A histidine on the face of a helix is the signature of this site. The target is an HPt domain-containing protein, and such domains use a histidine to relay phosphoryl groups. Our binder is a nanobody, and every structure and binding outcome here, however plausible, is computed rather than measured.

Target sequence: MTDEILNKRVLGELSEQLSHDTAEMLLTRYEDEANALMTLLNSQQGKDAPVEDLIKDIHKTAGSSAQLGLSAMRHKLNVIEVNVKQQGVDALWSEIDNLNTLWKDSKDAIRNEGFLS

Starting nanobody: QVQLQESGGGLVQPGGSLTLSCAASGYIEDIFIMGWFRQAPGKENEGVAAIYLRYDVPTYADSVKGRFTISRDNAKDTVYLRMNSLKPEDTAIYYCASLDLLLLKRGLADYWGQGTQVTVSS

Modelled complex:
């Protein structure tokens, strides 16, 4: 289950090559980015935003997720991006509860590895 | 592939300053961390400073905090290490390094430059 949410090899390599403190700082910034995205998507501002801007923000966070080993977040955000482009923005709103749950579980997984306070 | 080229090394007296440059070429839009590592004679390689390009967040080893500054030229995809108040213990080969999305897709393999010598002595 943790391998599905979190690629521990990526985090291990980052810690080894850059230090644990540096990896922790990067994951803290990622948490800030992902929290900001989730806040936007759960707000009226997000529901009123141009879909192109939402896709851009989703795409950006999917890239950050991949770079830091958040495999499940990357996959879910990529699927949402594709579905929104093909079927319209309602594909995003229908997934919002699942995305919220995944983000909570992803934060918990990172904390269990000792990277978030 | 990303290629990294360091410059700016040299000989300097204690208390002096140097600025190292690292220019990245290739698929540089995917680079997310760039940084500096150093290796002194007979010692292990150590991280000196790094910047996460997406968030523009610098980090520093404790031994260089307050003396070294890492920064970025957005227009040239170049990262700089400004080294002030240099000490003999800063003598080392300094390596630029990066990690990008292509490494994550194919496994973790870092890109490293060839190194530039910094010597601090009277």
């Amino acid at each position: 289950m943790t391998d599905e949410i979190l690629n521990k090899r990526v985090l291990g390599e980052l810690s080894e090559q850059l230090s644990h403190d540096t990896a922790e700082m990067l994951l803290t910034r990622y948490e800030d980015e992902a929290n900001a995205l989730m806040t936007l998507l759960n707000s009226q501002q997000g529901k009123d935003a141009p879909v192109e801007d939402l896709i851009k923000d989703i795409h950006k966070t999917a890239g950050s997720s991949a770079q830091l080993g958040l495999s499940a977040m990357r996959h879910k955000l990529n699927v949402i991006e594709v579905n929104v482009k093909q079927q319209g923005v309602d594909a995003l709103w229908s997934e919002i509860d699942n995305l919220n749950t995944l983000w909570k579980d992803s934060k918990d997984a990172i904390r269990n590895e000792g990277f978030l306070s | 592939q990303v290629q990294l080229q360091e410059s700016g090394g040299g000989l300097v007296q204690p208390g002096g300053s140097l600025t190292l440059s690292c220019a990245a070429s290739g698929y540089i839009e995917d680079i997310f961390i760039m940084g500096w590592f150093r290796q002194a004679p007979g010692k292990e390689n150590e991280g000196v400073a790094a910047i996460y390009l997406r968030y523009d967040v610098p980090t520093y080893a404790d031994s260089v905090k307050g003396r070294f500054t890492i920064s970025r030229d957005n227009a040239k995809d170049t990262v700089y290490l400004r080294m002030n108040s240099l000490k003999p213990e800063d003598t080392a080969i300094y390596y630029c390094a990066s990690l990008d999305l292509l490494l994550l897709k194919r496994g973790l393999a870092d890109y490293w430059g060839q190194g530039t010598q910094v010597t601090v002595s009277s």

Numbering runs sequentially along each chain, not by an antibody scheme. Each trial mutates the best nanobody so far, called the reference, in its binding loops: CDR1 (here positions 27 to 33), CDR2 (52 to 59) or CDR3 (100 to 107). The starting nanobody has no reliable modelled position on the target.

Would a variant with tyrosine 52 to lysine, arginine 54 to tyrosine and tyrosine 55 to lysine bind better or worse than the reference?

Prediction: Worse. Neither design can be placed with confidence, so contacts cannot explain the drop.

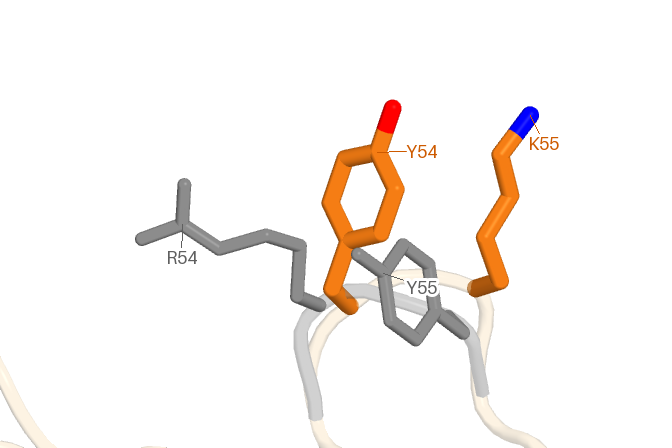
Arginine 54 to tyrosine and tyrosine 55 to lysine, overlaid with old side chains gray and new ones orange; target residues, blue elsewhere, are too distant to draw. Throughout, dashed lines are the polar contacts of just the one model drawn; only those that persist from model to model count as bonds in the text.

How would you describe the impact of tyrosine 52 to glutamine with tyrosine 55 to serine?

Prediction: Negative, most likely. Losing aromatic rings may deprive CDR2 of surface to bury, but there is still no dependable pose to inspect.

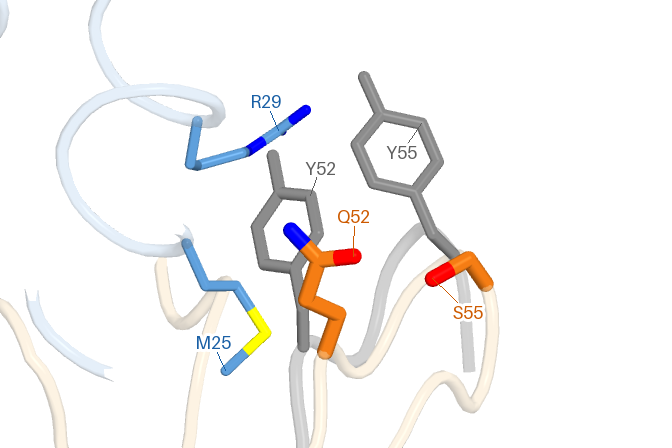
Tyrosine 52 to glutamine and tyrosine 55 to serine, overlaid near target Met25 and Arg29.

Is binding gained or reduced with tyrosine 52 to tryptophan?

Prediction: Gained. A credible pose emerges, with Trp52 against target Leu26, Gln67 and Leu68. Its broad ring plausibly suits this leucine-lined patch better than a ring tipped with a hydroxyl. This becomes the reference.

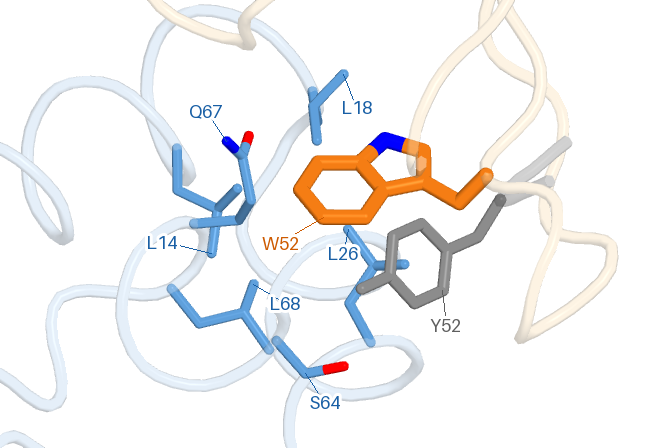
Tyrosine 52 to tryptophan, among target Leu26, Gln67 and Leu68.

Suppose you are considering ordering phenylalanine 32 to glutamine: does it bind better or worse?

Prediction: Worse. Phe32 lies against target Gly63 and Gln67, and without it the pose becomes uncertain. Glycine leaves an open patch on a helix, which a flat ring probably covers better than a flexible, polar chain.

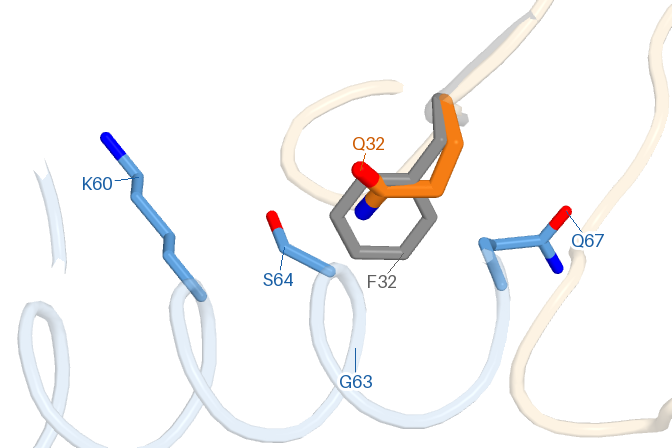
Phenylalanine 32 to glutamine, overlaid on the reference pose by target Gly63 and Gln67.

What impact would you expect from glutamate 29 to glycine, aspartate 30 to proline and tyrosine 55 to valine?

Prediction: Strongly negative, most likely, with no trustworthy pose. Glu29 has no steady partner, but Asp30 hydrogen-bonds to target His59. Tyr55 rests on target Arg29 and Tyr30 and hydrogen-bonds to target Glu33 and Ser64. Proline and valine side chains cannot make such bonds, which may explain the loss.

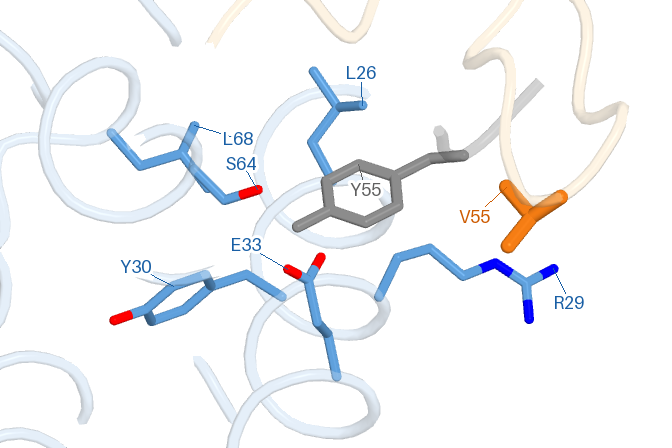
Tyrosine 55 to valine, near target Arg29, Tyr30, Glu33 and Ser64.

Is binding gained or reduced with isoleucine 33 to asparagine, arginine 54 to leucine and leucine 101 to tyrosine?

Prediction: Gained, and all three carry forward. Asn33 hydrogen-bonds to target Gln67, which isoleucine only grazes. Tyr101 trades leucine's contacts with target Leu14 and Leu18 for target Val10 and Gln67. Leu54 gives up a salt bridge to target Glu33 and a hydrogen bond to target Ser64, but still lies against target Lys60, now without a positive charge beside it. Any of these changes could contribute.

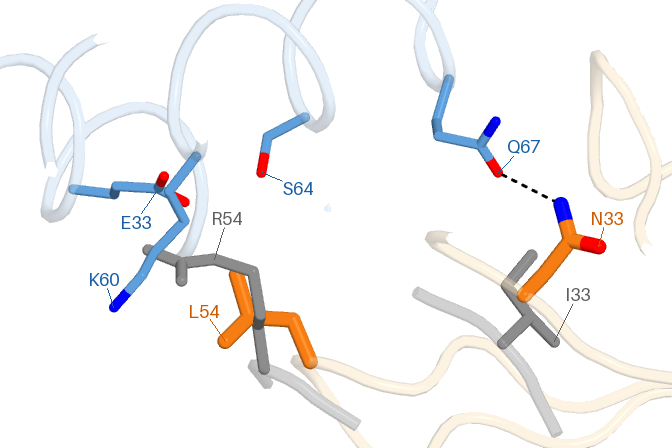
Arginine 54 to leucine and isoleucine 33 to asparagine, with target Glu33, Lys60, Ser64 and Gln67.

Does a variant with isoleucine 28 to threonine, asparagine 33 to threonine and glycine 107 to serine bind better or worse?

Prediction: Better, making it the reference. Thr33 keeps the hydrogen bond to target Gln67, while positions 28 and 107 have no steady contact before or after. The benefit may be indirect: CDR3 loses backbone bonds to target Gln17 but gains packing there and on target Leu18, and its Lys105 forms a salt bridge with target Glu13.

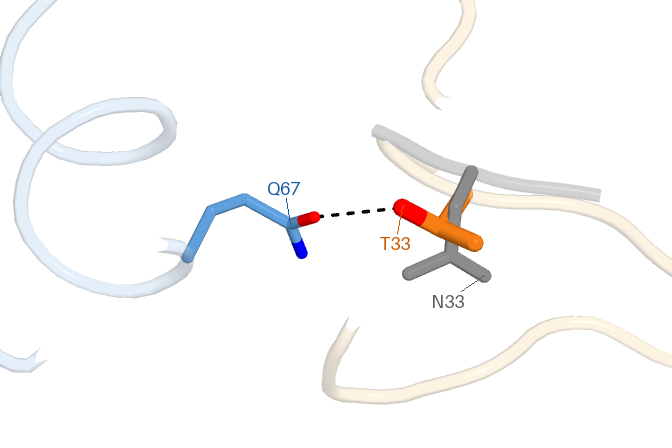
Asparagine 33 to threonine, beside target Gln67.

How would you describe the impact of tyrosine 55 to glutamate, threonine 59 to histidine and leucine 102 to serine?

Prediction: Very negative, most likely, and the placement becomes unreliable. Glutamate would put negative charge where Tyr55 bonds to the acidic target Glu33. The other mutations may disturb Thr59's hydrogen bond to target Gln17 and Leu102's packing against target Leu18.

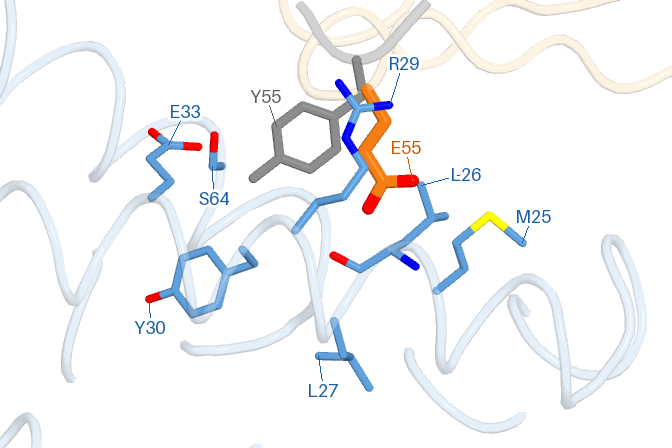
Tyrosine 55 to glutamate, overlaid on the reference pose by target Arg29, Tyr30 and Glu33.

Do we gain or lose binding with tyrosine 27 to serine, aspartate 30 to glutamine and tyrosine 55 to tryptophan?

Prediction: We lose binding. Target His59 loses Asp30's hydrogen bond and Tyr27's light touch. Trp55 lies against target Leu26, Arg29 and Tyr30 but lacks tyrosine's hydrogen bonds, including that to target Glu33. Aromatic bulk alone seems insufficient, though the CDR1 changes may share the blame.

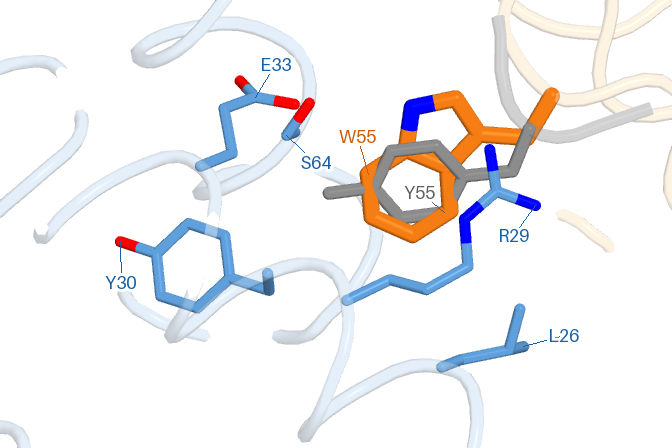
Tyrosine 55 to tryptophan, among target Leu26, Arg29, Tyr30 and Glu33.

Would you expect better or worse binding from glutamate 29 to arginine, phenylalanine 32 to leucine and leucine 104 to arginine?

Prediction: Far worse, with no convincing pose. In the reference, Glu29 has a backbone hydrogen bond with target His59, Phe32 covers target Gly63, and Leu104 meets target Gln17. Losing the ring is one suspect, but the added positive charges could also matter.

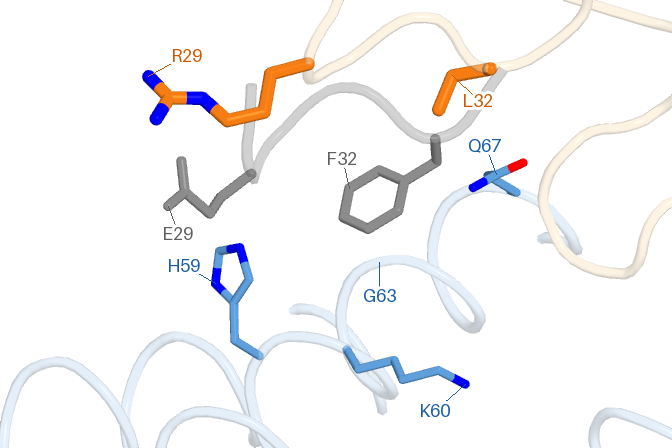
Phenylalanine 32 to leucine and glutamate 29 to arginine, near target His59, Lys60, Gly63 and Gln67.

What is the impact of lysine 105 to histidine on its own?

Prediction: Negative, most likely. The salt bridge with target Glu13 dwindles to a glancing contact. Histidine is shorter and mostly neutral, so this isolated mutation suggests that lysine's reach and charge matter.

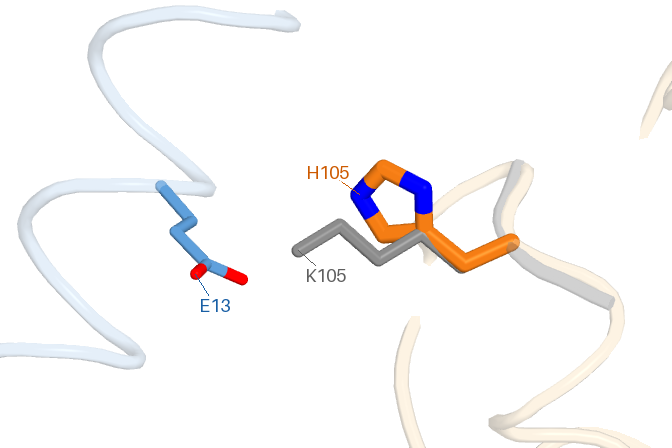
Lysine 105 to histidine, beside target Glu13.

Is binding gained or reduced with tryptophan 52 to phenylalanine and aspartate 100 to asparagine?

Prediction: Gained, and both join the reference. Phe52 stays against target Leu26 and Gln67 but leaves target Ser64 and Leu68, while Asn100 retains the backbone bond with target Gln67. These contacts do not explain the gain. A compact nonpolar ring may fit more easily, or a neutral residue at 100 may cost less to shield from water.

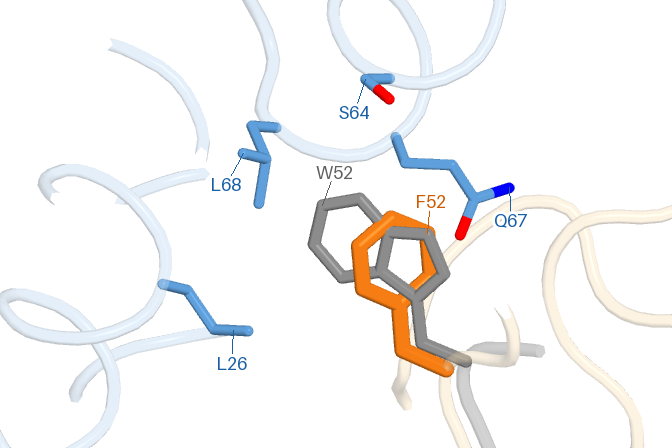
Tryptophan 52 to phenylalanine, among target Leu26, Ser64, Gln67 and Leu68.

If you ordered threonine 33 to leucine, leucine 103 to glutamine and leucine 104 to tyrosine together, would binding be better or worse?

Prediction: Far worse. The nanobody shifts, Leu33 lacks threonine's bond to target Gln67, and Gln103 abandons leucine's seat on target Glu13, Leu14 and Gln17. Position 104 only skims the target either way. Polarity is probably mismatched at both 33 and 103.

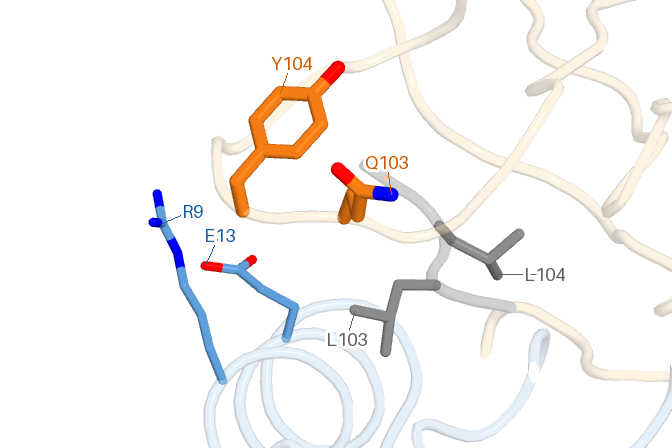
Leucine 103 to glutamine and leucine 104 to tyrosine, overlaid near target Arg9 and Glu13.

How would you judge the impact of phenylalanine 32 to arginine, threonine 33 to glutamine and valine 57 to leucine?

Prediction: Strongly negative, most likely. The pose moves, Arg32 leaves target Gly63 uncovered, and Gln33 misses the bond to target Gln67. Leu57 keeps valine's contacts with target Met25 and Leu26, so CDR1, which also loses its bonds to target His59, is the likelier cause.

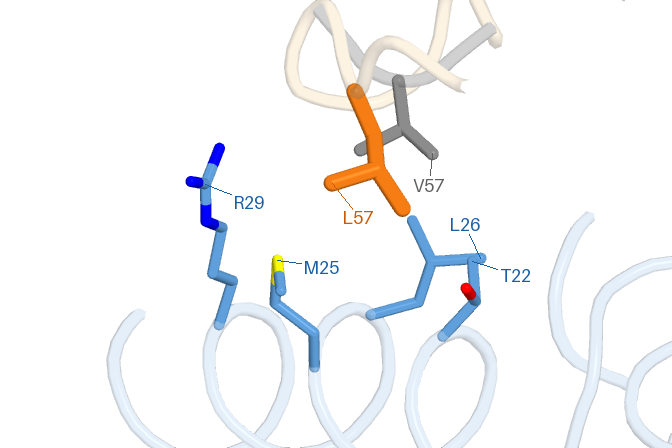
Valine 57 to leucine, near target Thr22, Met25, Leu26 and Arg29.

Is binding gained or reduced with phenylalanine 52 to arginine, valine 57 to histidine and leucine 103 to aspartate?

Prediction: Greatly reduced, leaving the pose in doubt. Phe52 and Val57 share target Leu26, while Leu103 covers target Leu14 and Glu13. Polar or charged replacements probably suit those leucines poorly, and aspartate may also repel the glutamate.

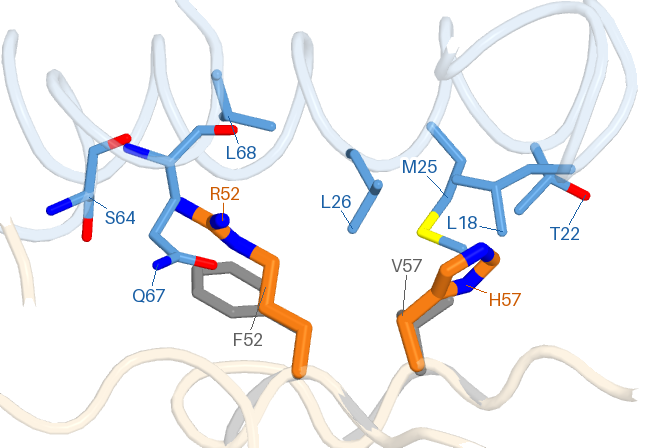
Phenylalanine 52 to arginine and valine 57 to histidine, overlaid on the reference pose by target Met25, Leu26 and Gln67.

Does the nanobody bind better or worse with phenylalanine 32 to threonine, asparagine 100 to threonine and leucine 103 to methionine?

Prediction: Worse. Met103 preserves leucine's contacts, but Thr32 scarcely reaches target Gly63 and Gln67, and Thr100 loses the backbone bond with that glutamine. A looser hold on this helix is a plausible cause.

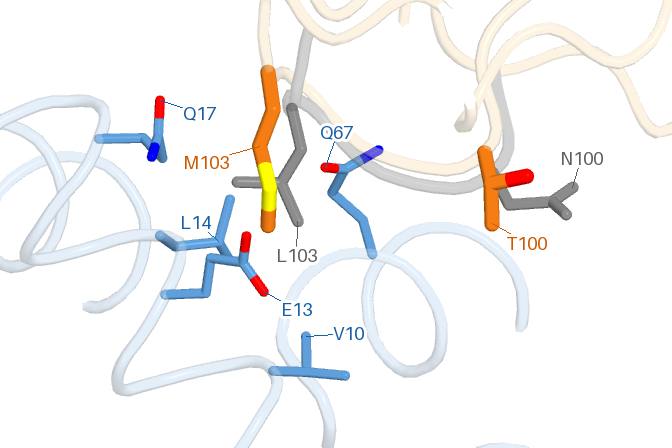
Leucine 103 to methionine and asparagine 100 to threonine, with target Glu13, Leu14, Gln17 and Gln67.

What impact do aspartate 30 to leucine, phenylalanine 32 to valine and phenylalanine 52 to leucine have?

Prediction: A large negative one, most likely. In a displaced pose, Leu30 loses the bond to target His59, Val32 merely brushes target Gln67, and Leu52 retains only target Leu26. Being hydrophobic is apparently no substitute for ring shape and hydrogen bonding.

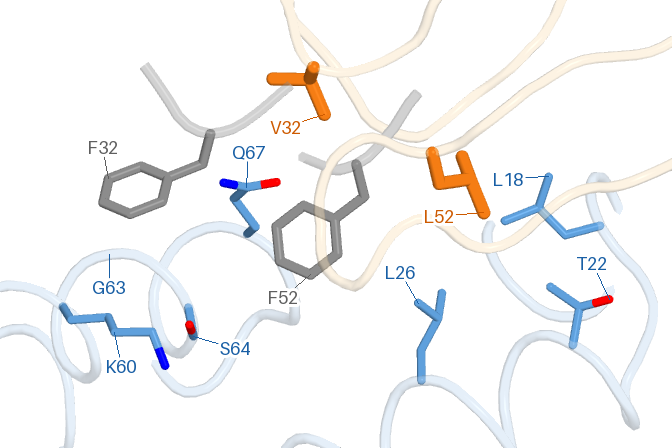
Phenylalanine 52 to leucine and phenylalanine 32 to valine, near target Leu26, Gly63 and Gln67.

Is binding gained or reduced with tyrosine 55 to lysine, tyrosine 101 to phenylalanine and leucine 104 to tyrosine?

Prediction: Sharply reduced, with no reliable placement. Lysine might pair with target Glu33, but probably cannot replace Tyr55's ring against target Leu26, Arg29 and Tyr30. We cannot separate that loss from the changes to Tyr101, which meets target Val10 and Gln67, and to the marginal Leu104.

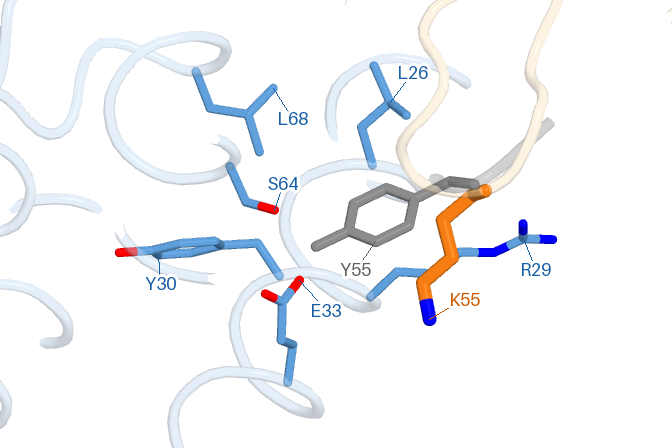
Tyrosine 55 to lysine, overlaid on the reference pose by target Leu26, Arg29, Tyr30 and Glu33.

Would a variant with tyrosine 55 to leucine, proline 58 to tyrosine and threonine 59 to tyrosine bind better or worse?

Prediction: Far worse, and its position is uncertain. Leucine offers neither Tyr55's ring nor its hydroxyl. Pro58 grazes target Leu18 and Thr59 fits against target Gln17 and Leu18, where bulky tyrosines may crowd the interface.

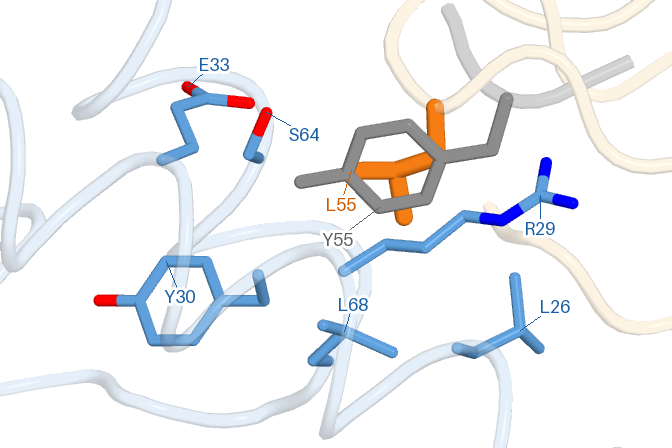
Tyrosine 55 to leucine, among target Leu26, Arg29, Tyr30 and Glu33.

The best design overall is the reference that acquires Phe52 and Asn100, and it also carries Thr28, Thr33, Leu54, Tyr101 and Ser107. It is predicted to bind far better than the start, through a confidently modelled interface.

Final sequence: QVQLQESGGGLVQPGGSLTLSCAASGYTEDIFTMGWFRQAPGKENEGVAAIFLLYDVPTYADSVKGRFTISRDNAKDTVYLRMNSLKPEDTAIYYCASLNYLLLKRSLADYWGQGTQVTVSS

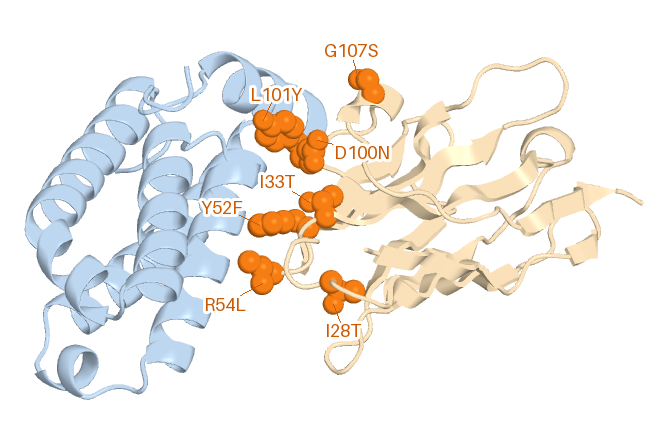
The final complex, with the target pale blue, the binder pale orange and side chains that differ from the start as orange spheres.

So what does this target want from a binder? The predictions favor aromatic rings in particular places: phenylalanine at 32 over target Gly63, phenylalanine or tryptophan at 52 against target Leu26, and tyrosine at 55, which combines packing with a hydrogen bond to target Glu33. Target Gln67 is the hub, meeting the binder's rings at 32, 52 and 101 and bonding with its Thr33 and Asn100.

Around that core, they favor nonpolar side chains at binder positions 57, 102 and 103 for the target's exposed leucines, a neutral leucine at 54 beside target Lys60, and well-matched polar partners: Asp30 for target His59, Thr59 for target Gln17 and Lys105 for target Glu13. Only binder positions 32, 52 and 105 are tested alone, so the other preferences are less certain. The predictions argue against stripping the rings, placing charge on the nonpolar patches, and swapping those polar partners for side chains that cannot make the same bonds.